Q: A lone lysine stands out among the largely nonpolar side chains at this site on deazaflavin-dependent nitroreductase, an enzyme from Actinomycetes. The binder is an antibody Fv, with each chain numbered sequentially.

The target is: MAYLRIDGKLIVIGSFAGADVNPAWVHNLRANPAAHVEIGTESFDVIARELPPAERDAAFPKITAAAPGFGDYQAKTTRVIPLFELQPTN

The starting heavy and light chains are: VH: EVQLQQSGPELVKPGASVKISCKASGYTFTDSEMNWVKQSHGKSLEWIGDILTQNGKTSYNQKFKARATLTVDKSSSTAYMELRSLTSEDSAVYYCVKADSGDDDVEIFEVWGTGTTVTVSS VL: DIVMTQSPASLAVSLGQRATISCRASKSLSAISLNFLHWYQQKPGQPPKLLIYLGSKLASGVPVRFSGSGSGTDFTLNIHPVEEEDVATYYCQHGWRLPYTFGSGTKLEIK

The predicted pose of the binder on its target:
């Protein structure tokens, strides 16, 4: 799962290449936002928050500036590629 | 098992067009993209373009944009590539390639078609 | 377009030894915790087959004697130990943005 930090928040990207379907993990997080994640050498429990449209649209240009291929994916698909914030549950 | 079965070899004259088919099986055809790649004899691979099979939206490598057309037929799970105004430089093996996302949801070329040899000669 | 430069163009390696194949990109392929670089094997008379994706991840069914490493502009495919079935041409490809481009290939032979 592709991830980055934006303004201190851990963001994951719900692309499925350029396809018009979401990856299975997007469906799973929408149904149950509690998850266990492994990022780098670390693993921890999180609550996933799907970014609302205004927040998602503010964040996505930061992703495409860093990794422009996600802009190619978004340009091709009819769905809005969702973004999720992963919030650690210490 | 995902399979991409391509149409047979083509022998064509300069200036003609060719239309290559790629029949997909073993997955939901409308859930992914189909890519096309050219391999010239003794040369590296060149990406031609892709098509999103659900809505028919295409992206093209600028080198091929004027002469290539990608289409799909969802009812038969078949992708097509037409290449027009052929020259001897178009003699190559052409592959369709199903895009997959791997476990990081980025595009990878995991499943390749059987290949279609196009020979352009006078 | 991103230029992908492979070296060497060919190599011959004894059975059981290590083959090392290099790929250099004209710009960085690393961002958002990913390396947008993939490796393919093409045996004679066959389509290419995905070996390594995102710099270091093994594709399904690929033996662990294949490994990928590197980041930024410099990437390496290692094969250790080399076996007879590894006679093939190996290509790198970037997935950074459209259009995708490939390296010119490295032909591996057994000596």
């Amino acid at each position: 799962m592709a991830y980055l930090r934006i303004d201190g928040k851990l963001i994951v990207i719900g692309s499925f290449a350029g396809a018009d379907v979401n990856p299975a993990w997007v469906h799973n997080l929408r149904a149950n936002p509690a998850a266990h994640v492994e990022i780098g050498t670390e693993s921890f429990d999180v609550i996933a928050r799907e970014l609302p449209p205004a927040e998602r649209d503010a964040a996505f240009p930061k992703i495409t500036a860093a990794a422009p291929g996600f802009g190619d994916y978004q340009a091709k698909t009819t769905r809005v590629i969702p973004l999720f914030e992963l919030q650690p549950t210490n | 098992e995902v399979q991409l079965q391509q149409s047979g070899p083509e022998l064509v004259k300069p200036g003609a067009s060719v239309k290559i088919s790629c029949k997909a099986s073993g997955y939901t055809f409308t859930d992914s993209e189909m890519n096309w790649v050219k391999q010239s004899h003794g040369k590296s691979l060149e990406w031609i373009g892709d098509i999103l099979t659900q809505n028919g939206k295409t992206s093209y490598n600028q080198k091929f944009k004027a002469r290539a057309t990608l289409t799909v037929d969802k009812s038969s799970s078949t992708a097509y590539m037409e290449l027009r105004s052929l020259t001897s430089e178009d003699s190559a093996v052409y592959y369709c390639v199903k895009a997959d996302s791997g476990d990081d949801d980025v595009e990878i070329f995991e499943v390749w078609g059987t290949g279609t040899t196009v020979t352009v000669s006078s | 377009d991103i230029v992908m430069t492979q070296s060497p163009a060919s190599l011959a390696v004894s059975l059981g030894q290590r083959a090392t194949i290099s790929c250099r990109a004209s710009k960085s392929l690393s961002a958002i915790s990913l390396n947008f670089l993939h490796w393919y094997q093409q045996k004679p008379g066959q389509p290419p087959k995905l070996l390594i994706y995102l710099g270091s991840k093994l594709a399904s069914g690929v033996p662990v004697r294949f490994s990928g490493s590197g980041s930024g502009t410099d990437f390496t495919l290692n094969i250790h130990p080399v076996e007879e079935e590894d006679v093939a041409t190996y290509y790198c490809q970037h997935g950074w943005r459209l259009p995708y481009t490939f390296g010119s290939g490295t032909k591996l032979e057994i000596k």

How does the antibody meet the site?

A: The structures here are modeled, so every effect on binding is a prediction. That lysine, target K76, forms salt bridges with heavy E33 and D50. Heavy CDR-H2 also meets target D20, while CDR-H3 reaches the target's S15 to A17 loop and its aromatic W25, F70 and Y73. The light chain covers the target's N-terminal strand and the stretch from A67 to D72.

Q: Would light S33N, in CDR-L1, be predicted to bind more weakly or more strongly than the starting design, our initial incumbent?

A: Probably neither; the predictions are roughly equal. The serine lies against target Y3 and hydrogen-bonds to its backbone. Asparagine, also small and polar, likewise touches and bonds to Y3. The mutation is not kept.

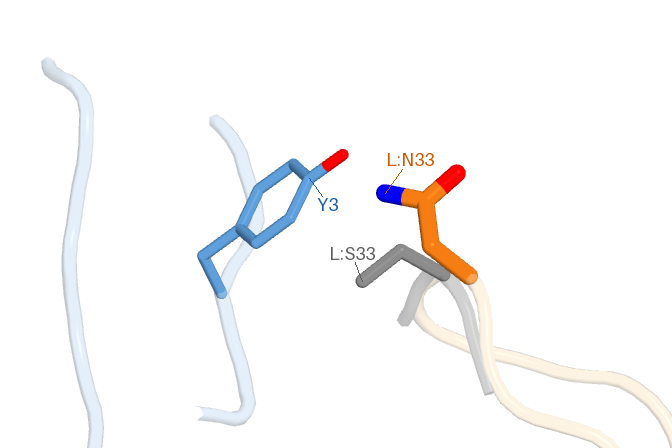
Light S33N beside target Y3, with the old side chain gray, the new one orange and the target's residues blue. Only one of the repeated predictions is pictured each time, with dashes for its possible hydrogen bonds; the text counts only contacts that most of the models share.

Q: Might light Y100L, in CDR-L3, be expected to bind more poorly?

A: Yes, poorer binding is expected, so the incumbent stays. The tyrosine only grazes target Y73, and leucine makes no lasting contact. Heavy D31 also loses target V21. So faint an original contact hardly explains the loss; the ring may help support the neighboring loops.

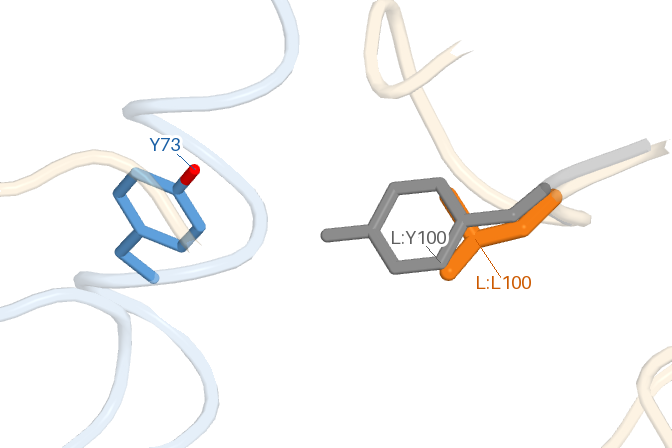
Light Y100L near target Y73.

Q: What is the likely effect of light I32V, in CDR-L1?

A: Likely a gain in predicted binding, and it becomes the incumbent. Isoleucine sits among target L4, A67 and F70. Valine keeps these hydrophobic partners, adds A2 and forms a backbone-to-backbone hydrogen bond with Y3. Being a carbon smaller, it plausibly lets the loop settle closer to the target's strand.

Elsewhere, light W96 picks up target A67 as light F36 lets it go, heavy D31 leaves V21, and heavy D103 loses its backbone bond to M1.

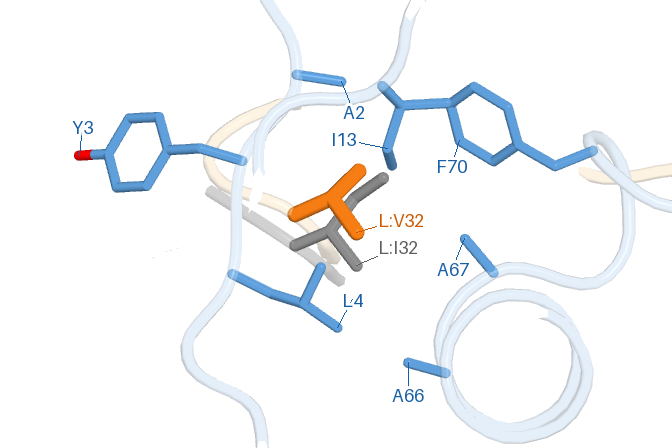
Light I32V among target A2, Y3, L4, A67 and F70.

Q: I need a binder at least as good as the incumbent. Does light W96L, in CDR-L3, clear that bar?

A: No, it is predicted to fall short and is dropped. Like tryptophan, leucine rests against target A67 and P68 and bonds through its backbone to G69. Heavy D105 even gains target F16, and light S33 a bond to the Y3 backbone. The contacts alone do not explain the loss, but a flat aromatic face may cover the proline better than a branched chain does.

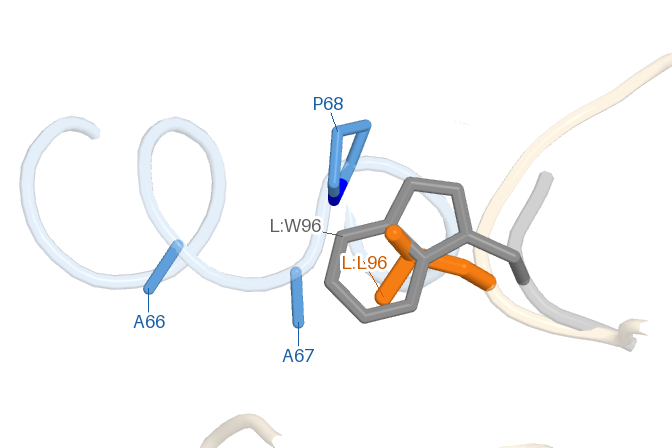
Light W96L beside target A66, A67 and P68.

Q: Would light S33N be expected to mature affinity now that light V32 is next door?

A: No, predicted affinity stays flat. Here the serine only leans on target Y3, and asparagine adds a hydrogen bond to it, while light F36 loses target F70. The new bond brings no net benefit, and the incumbent stands.

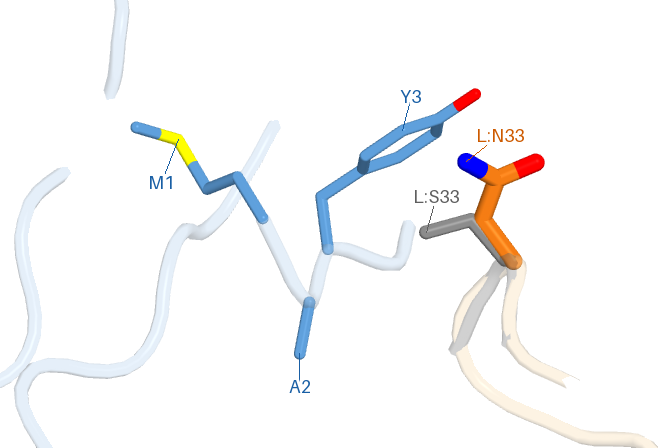
Light S33N near target M1, A2 and Y3.

Q: Would heavy K57R/T58E in CDR-H2, together with light F36Y in CDR-L1, be predicted to bind more weakly or more strongly?

A: Far more weakly, by the predictions, and none is kept. Heavy K57 bonds to the backbone of target A75; arginine bonds to the backbones of K76 and T77 instead, still lying along K76. Heavy T58 just brushes K76, and glutamate finds no regular partner. Light F36 rests on target F70, whereas tyrosine only skims F70 and A67.

Heavy E107 gains a salt bridge to K76, but heavy L52 loses that lysine and heavy V106 loses both F70 and Y73. Loosened hydrophobic packing may be the cost, though this trial cannot assign it to any one mutation.

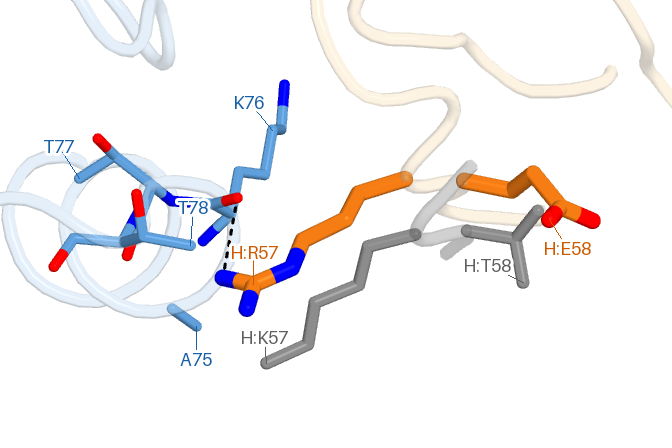
Heavy K57R/T58E alongside target A75, K76, T77 and T78.

Q: Might heavy V106R, in CDR-H3, with light S33W/W96Y be expected to bind more poorly?

A: Yes, much poorer binding is expected, and the incumbent remains. Beforehand, heavy V106 touches target F70 and Y73, light S33 touches Y3, and light W96 covers A67 and P68. The variant cannot be placed reliably on the target, so its contacts are unknown. A long, charged arginine in an aromatic niche is a plausible problem, as is tryptophan's bulk in place of serine, but neither is isolated.

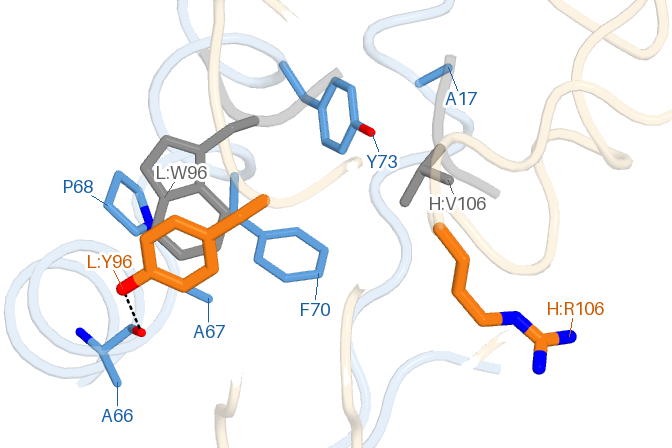
Light W96Y and heavy V106R with target A67, P68, F70 and Y73.

Q: What is the likely effect of heavy E33I/S101P/E107D, spanning CDR-H1 and CDR-H3?

A: Likely a gain in computed binding, and all three pass into the new incumbent. Heavy I33 stays against target G18 but gives up the glutamate's hydrogen bond to that backbone and its salt bridge to K76. Heavy P101 keeps the serine's contact with target F16 and adds A17. Heavy D107, shorter than glutamate, loses A17 but still touches Y73 and bonds to it through its own backbone.

Heavy D31 regains target V21, heavy L52 meets D20, and heavy D105 adds a backbone bond with F16. Nonpolar side chains may suit this glycine- and alanine-rich target loop, and proline may stiffen CDR-H3, but the credit belongs to the set.

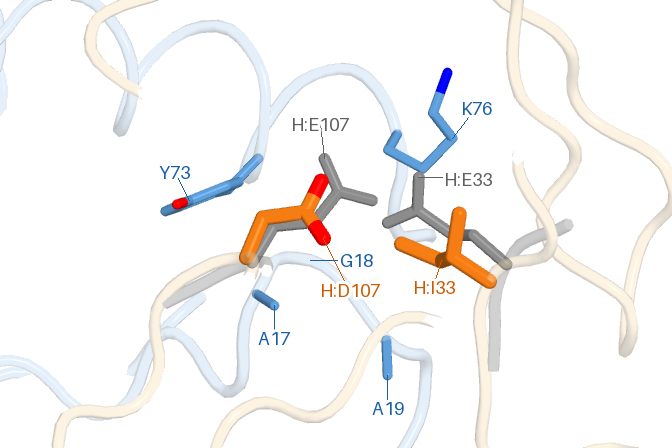
Heavy E33I/E107D with target A17, G18, A19, Y73 and K76.

Q: Does heavy N55G, in CDR-H2, give a binder at least as good as the incumbent?

A: Yes, it is predicted to match it, though not to displace it. Asparagine hydrogen-bonds to target D20, and glycine does so through its backbone, which may be why the side chain is dispensable. Heavy I33 shifts from target G18 to A17 and A19, and heavy L52 gains T77.

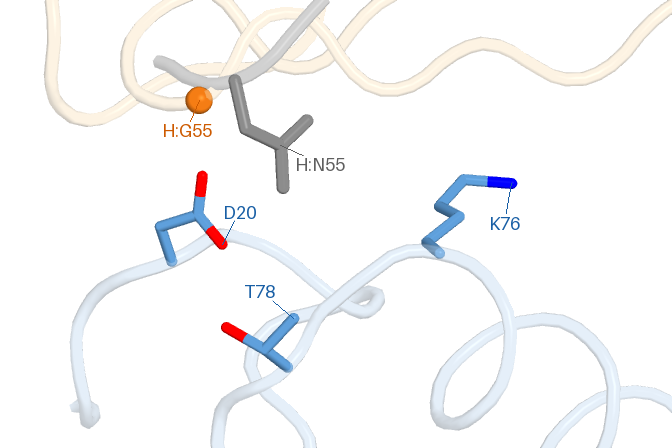
Heavy N55G near target D20, K76 and T78.

Q: Would heavy L52F, also in CDR-H2, be considered affinity-maturing in the predictions?

A: No, it sharply erodes predicted affinity and is discarded. Both side chains touch target A19, D20 and K76. With phenylalanine, however, heavy D31 loses V21 and heavy I33 loses G18, while light W96 gains A66. The larger, rigid ring may wedge CDR-H1 away from the target loop.

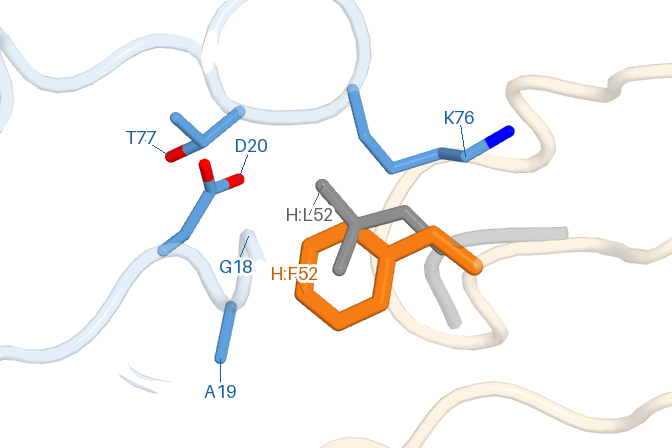
Heavy L52F among target G18, A19, D20, K76 and T77.

Q: Would light W96F be predicted to bind more weakly or more strongly than the incumbent?

A: Probably neither; it is modeled as roughly equal, and tryptophan stays. Phenylalanine preserves the contacts with target A67 and P68 and the backbone bond to G69. Given the leucine result, an aromatic face seems to matter here more than the full size of tryptophan.

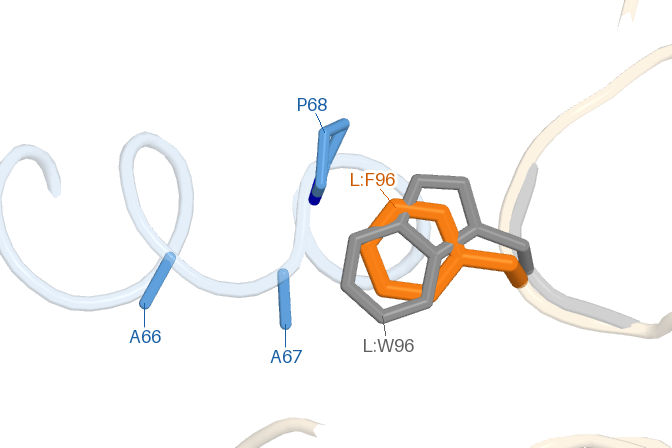
Light W96F beside target A66, A67 and P68.

Q: Might heavy V106L be expected to bind more poorly?

A: Yes, far poorer binding is expected, so valine stays. Leucine touches the same target rings, F70 and Y73, and heavy I33 gains A17 and K76, so no lost contact accounts for the drop. The niche may need a short side chain, which would also fit the earlier variant carrying arginine here.

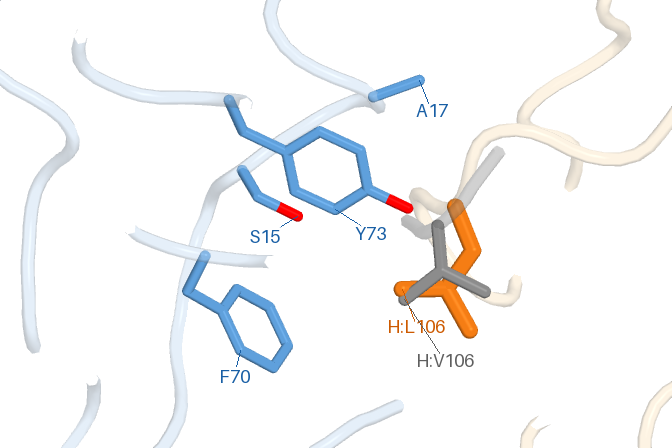
Heavy V106L with target S15, A17, F70 and Y73.

Q: What is the likely effect of heavy Q54S, in CDR-H2?

A: Likely a gain in modeled binding, making this the incumbent. Glutamine merely lies against target D20, while serine keeps that contact and adds a hydrogen bond. A short hydroxyl side chain is a good donor to a carboxylate, and probably gives up less flexibility on binding than glutamine would.

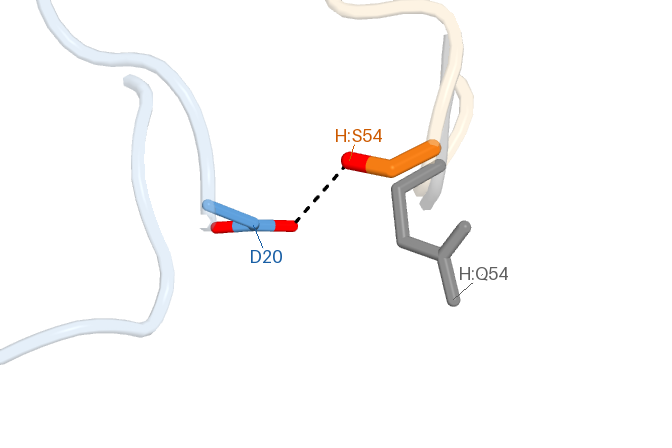
Heavy Q54S next to target D20.

Q: Does light S33N at least equal this incumbent?

A: Yes, it matches it in the predictions, and is not carried forward. The serine now bonds to the backbone of target M1, and asparagine bonds to Y3 instead. Both lie against Y3, so this looks like an even exchange of hydrogen bonds.

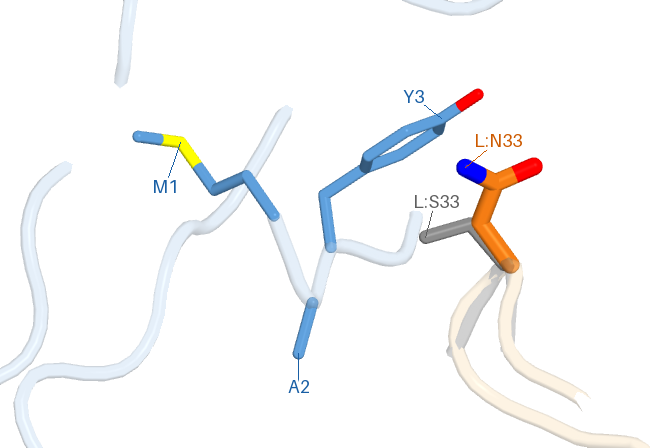
Light S33N with target M1, A2 and Y3.

Q: Would light W96F be expected to mature affinity alongside heavy S54?

A: No, computed affinity stays flat and the incumbent holds. Either ring covers target A67 and P68, with the backbone bond to G69 intact, again suggesting that the two are interchangeable.

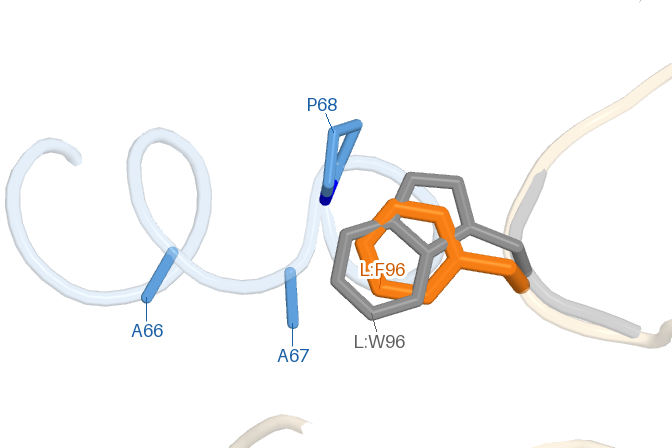
Light W96F against target A66, A67 and P68.

Q: Would heavy T53P, in CDR-H2, be predicted to bind more weakly or more strongly?

A: It is expected to be about the same, and it is not adopted. Neither threonine nor proline stays in touch with the target. Heavy I33 gains target K76 and heavy N55 gains T78, so the loop appears to accommodate proline without profiting from it.

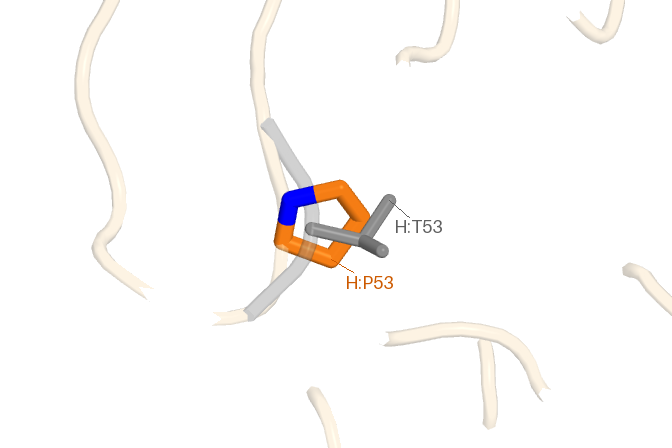
Heavy T53P, with no target residue close enough to be drawn.

Q: Might heavy D31Y, in CDR-H1, be expected to bind more poorly?

A: No; predicted binding is similar, and aspartate stays. Both residues touch target V21. The ring finds no further partner, suggesting that this position is indifferent to the extra bulk and the lost charge.

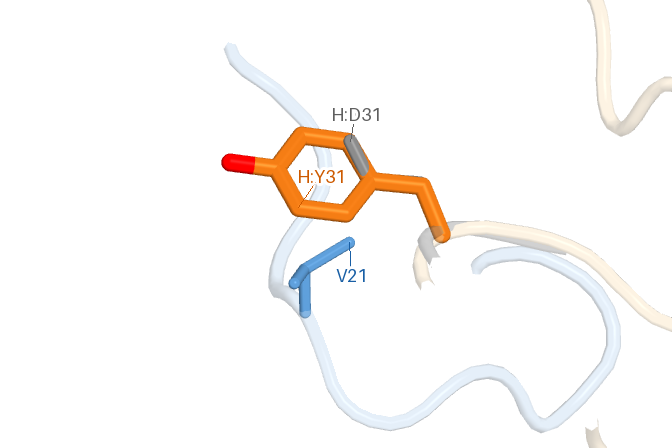
Heavy D31Y beside target V21.

Q: Which design is best overall?

A: The one with light I32V and heavy E33I/Q54S/S101P/E107D. It is predicted to bind far better than the starting design, with a confidently modeled interface.

Its sequences are: VH: EVQLQQSGPELVKPGASVKISCKASGYTFTDSIMNWVKQSHGKSLEWIGDILTSNGKTSYNQKFKARATLTVDKSSSTAYMELRSLTSEDSAVYYCVKADPGDDDVDIFEVWGTGTTVTVSS VL: DIVMTQSPASLAVSLGQRATISCRASKSLSAVSLNFLHWYQQKPGQPPKLLIYLGSKLASGVPVRFSGSGSGTDFTLNIHPVEEEDVATYYCQHGWRLPYTFGSGTKLEIK

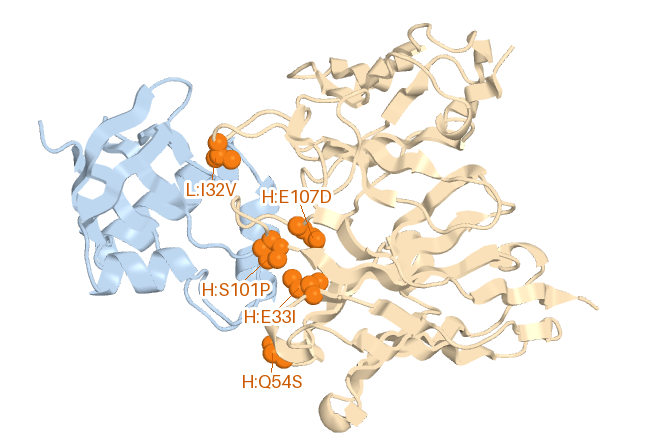
The whole final complex, with the target pale blue, the binder pale orange and side chains that differ from the start as orange spheres.

Q: What does this target want from a binder?

A: The predictions favor compact hydrophobic side chains in its niches: valine at light 32 against target L4, A67 and F70, valine at heavy 106 against F70 and Y73, and leucine at heavy 52 between A19 and K76. Over target P68 they favor tryptophan or phenylalanine at light 96. Heavy I33, P101 and D107 are favored as a group, facing the target's F16 to G18 loop and Y73.

Target D20 suits a short hydrogen-bond donor, serine at heavy 54. Heavy D50 pairs with target K76, and heavy D105 bonds to W25 and the S15 to A17 backbone, though neither is varied in these trials. Light 33 accepts serine or asparagine, and heavy 31, 53 and 55 tolerate the substitutions tried.

The predictions argue against enlarging heavy 52 or 106, replacing the rings at light 96 or 100 with leucine, and assuming that an extra hydrogen bond or salt bridge will by itself improve binding.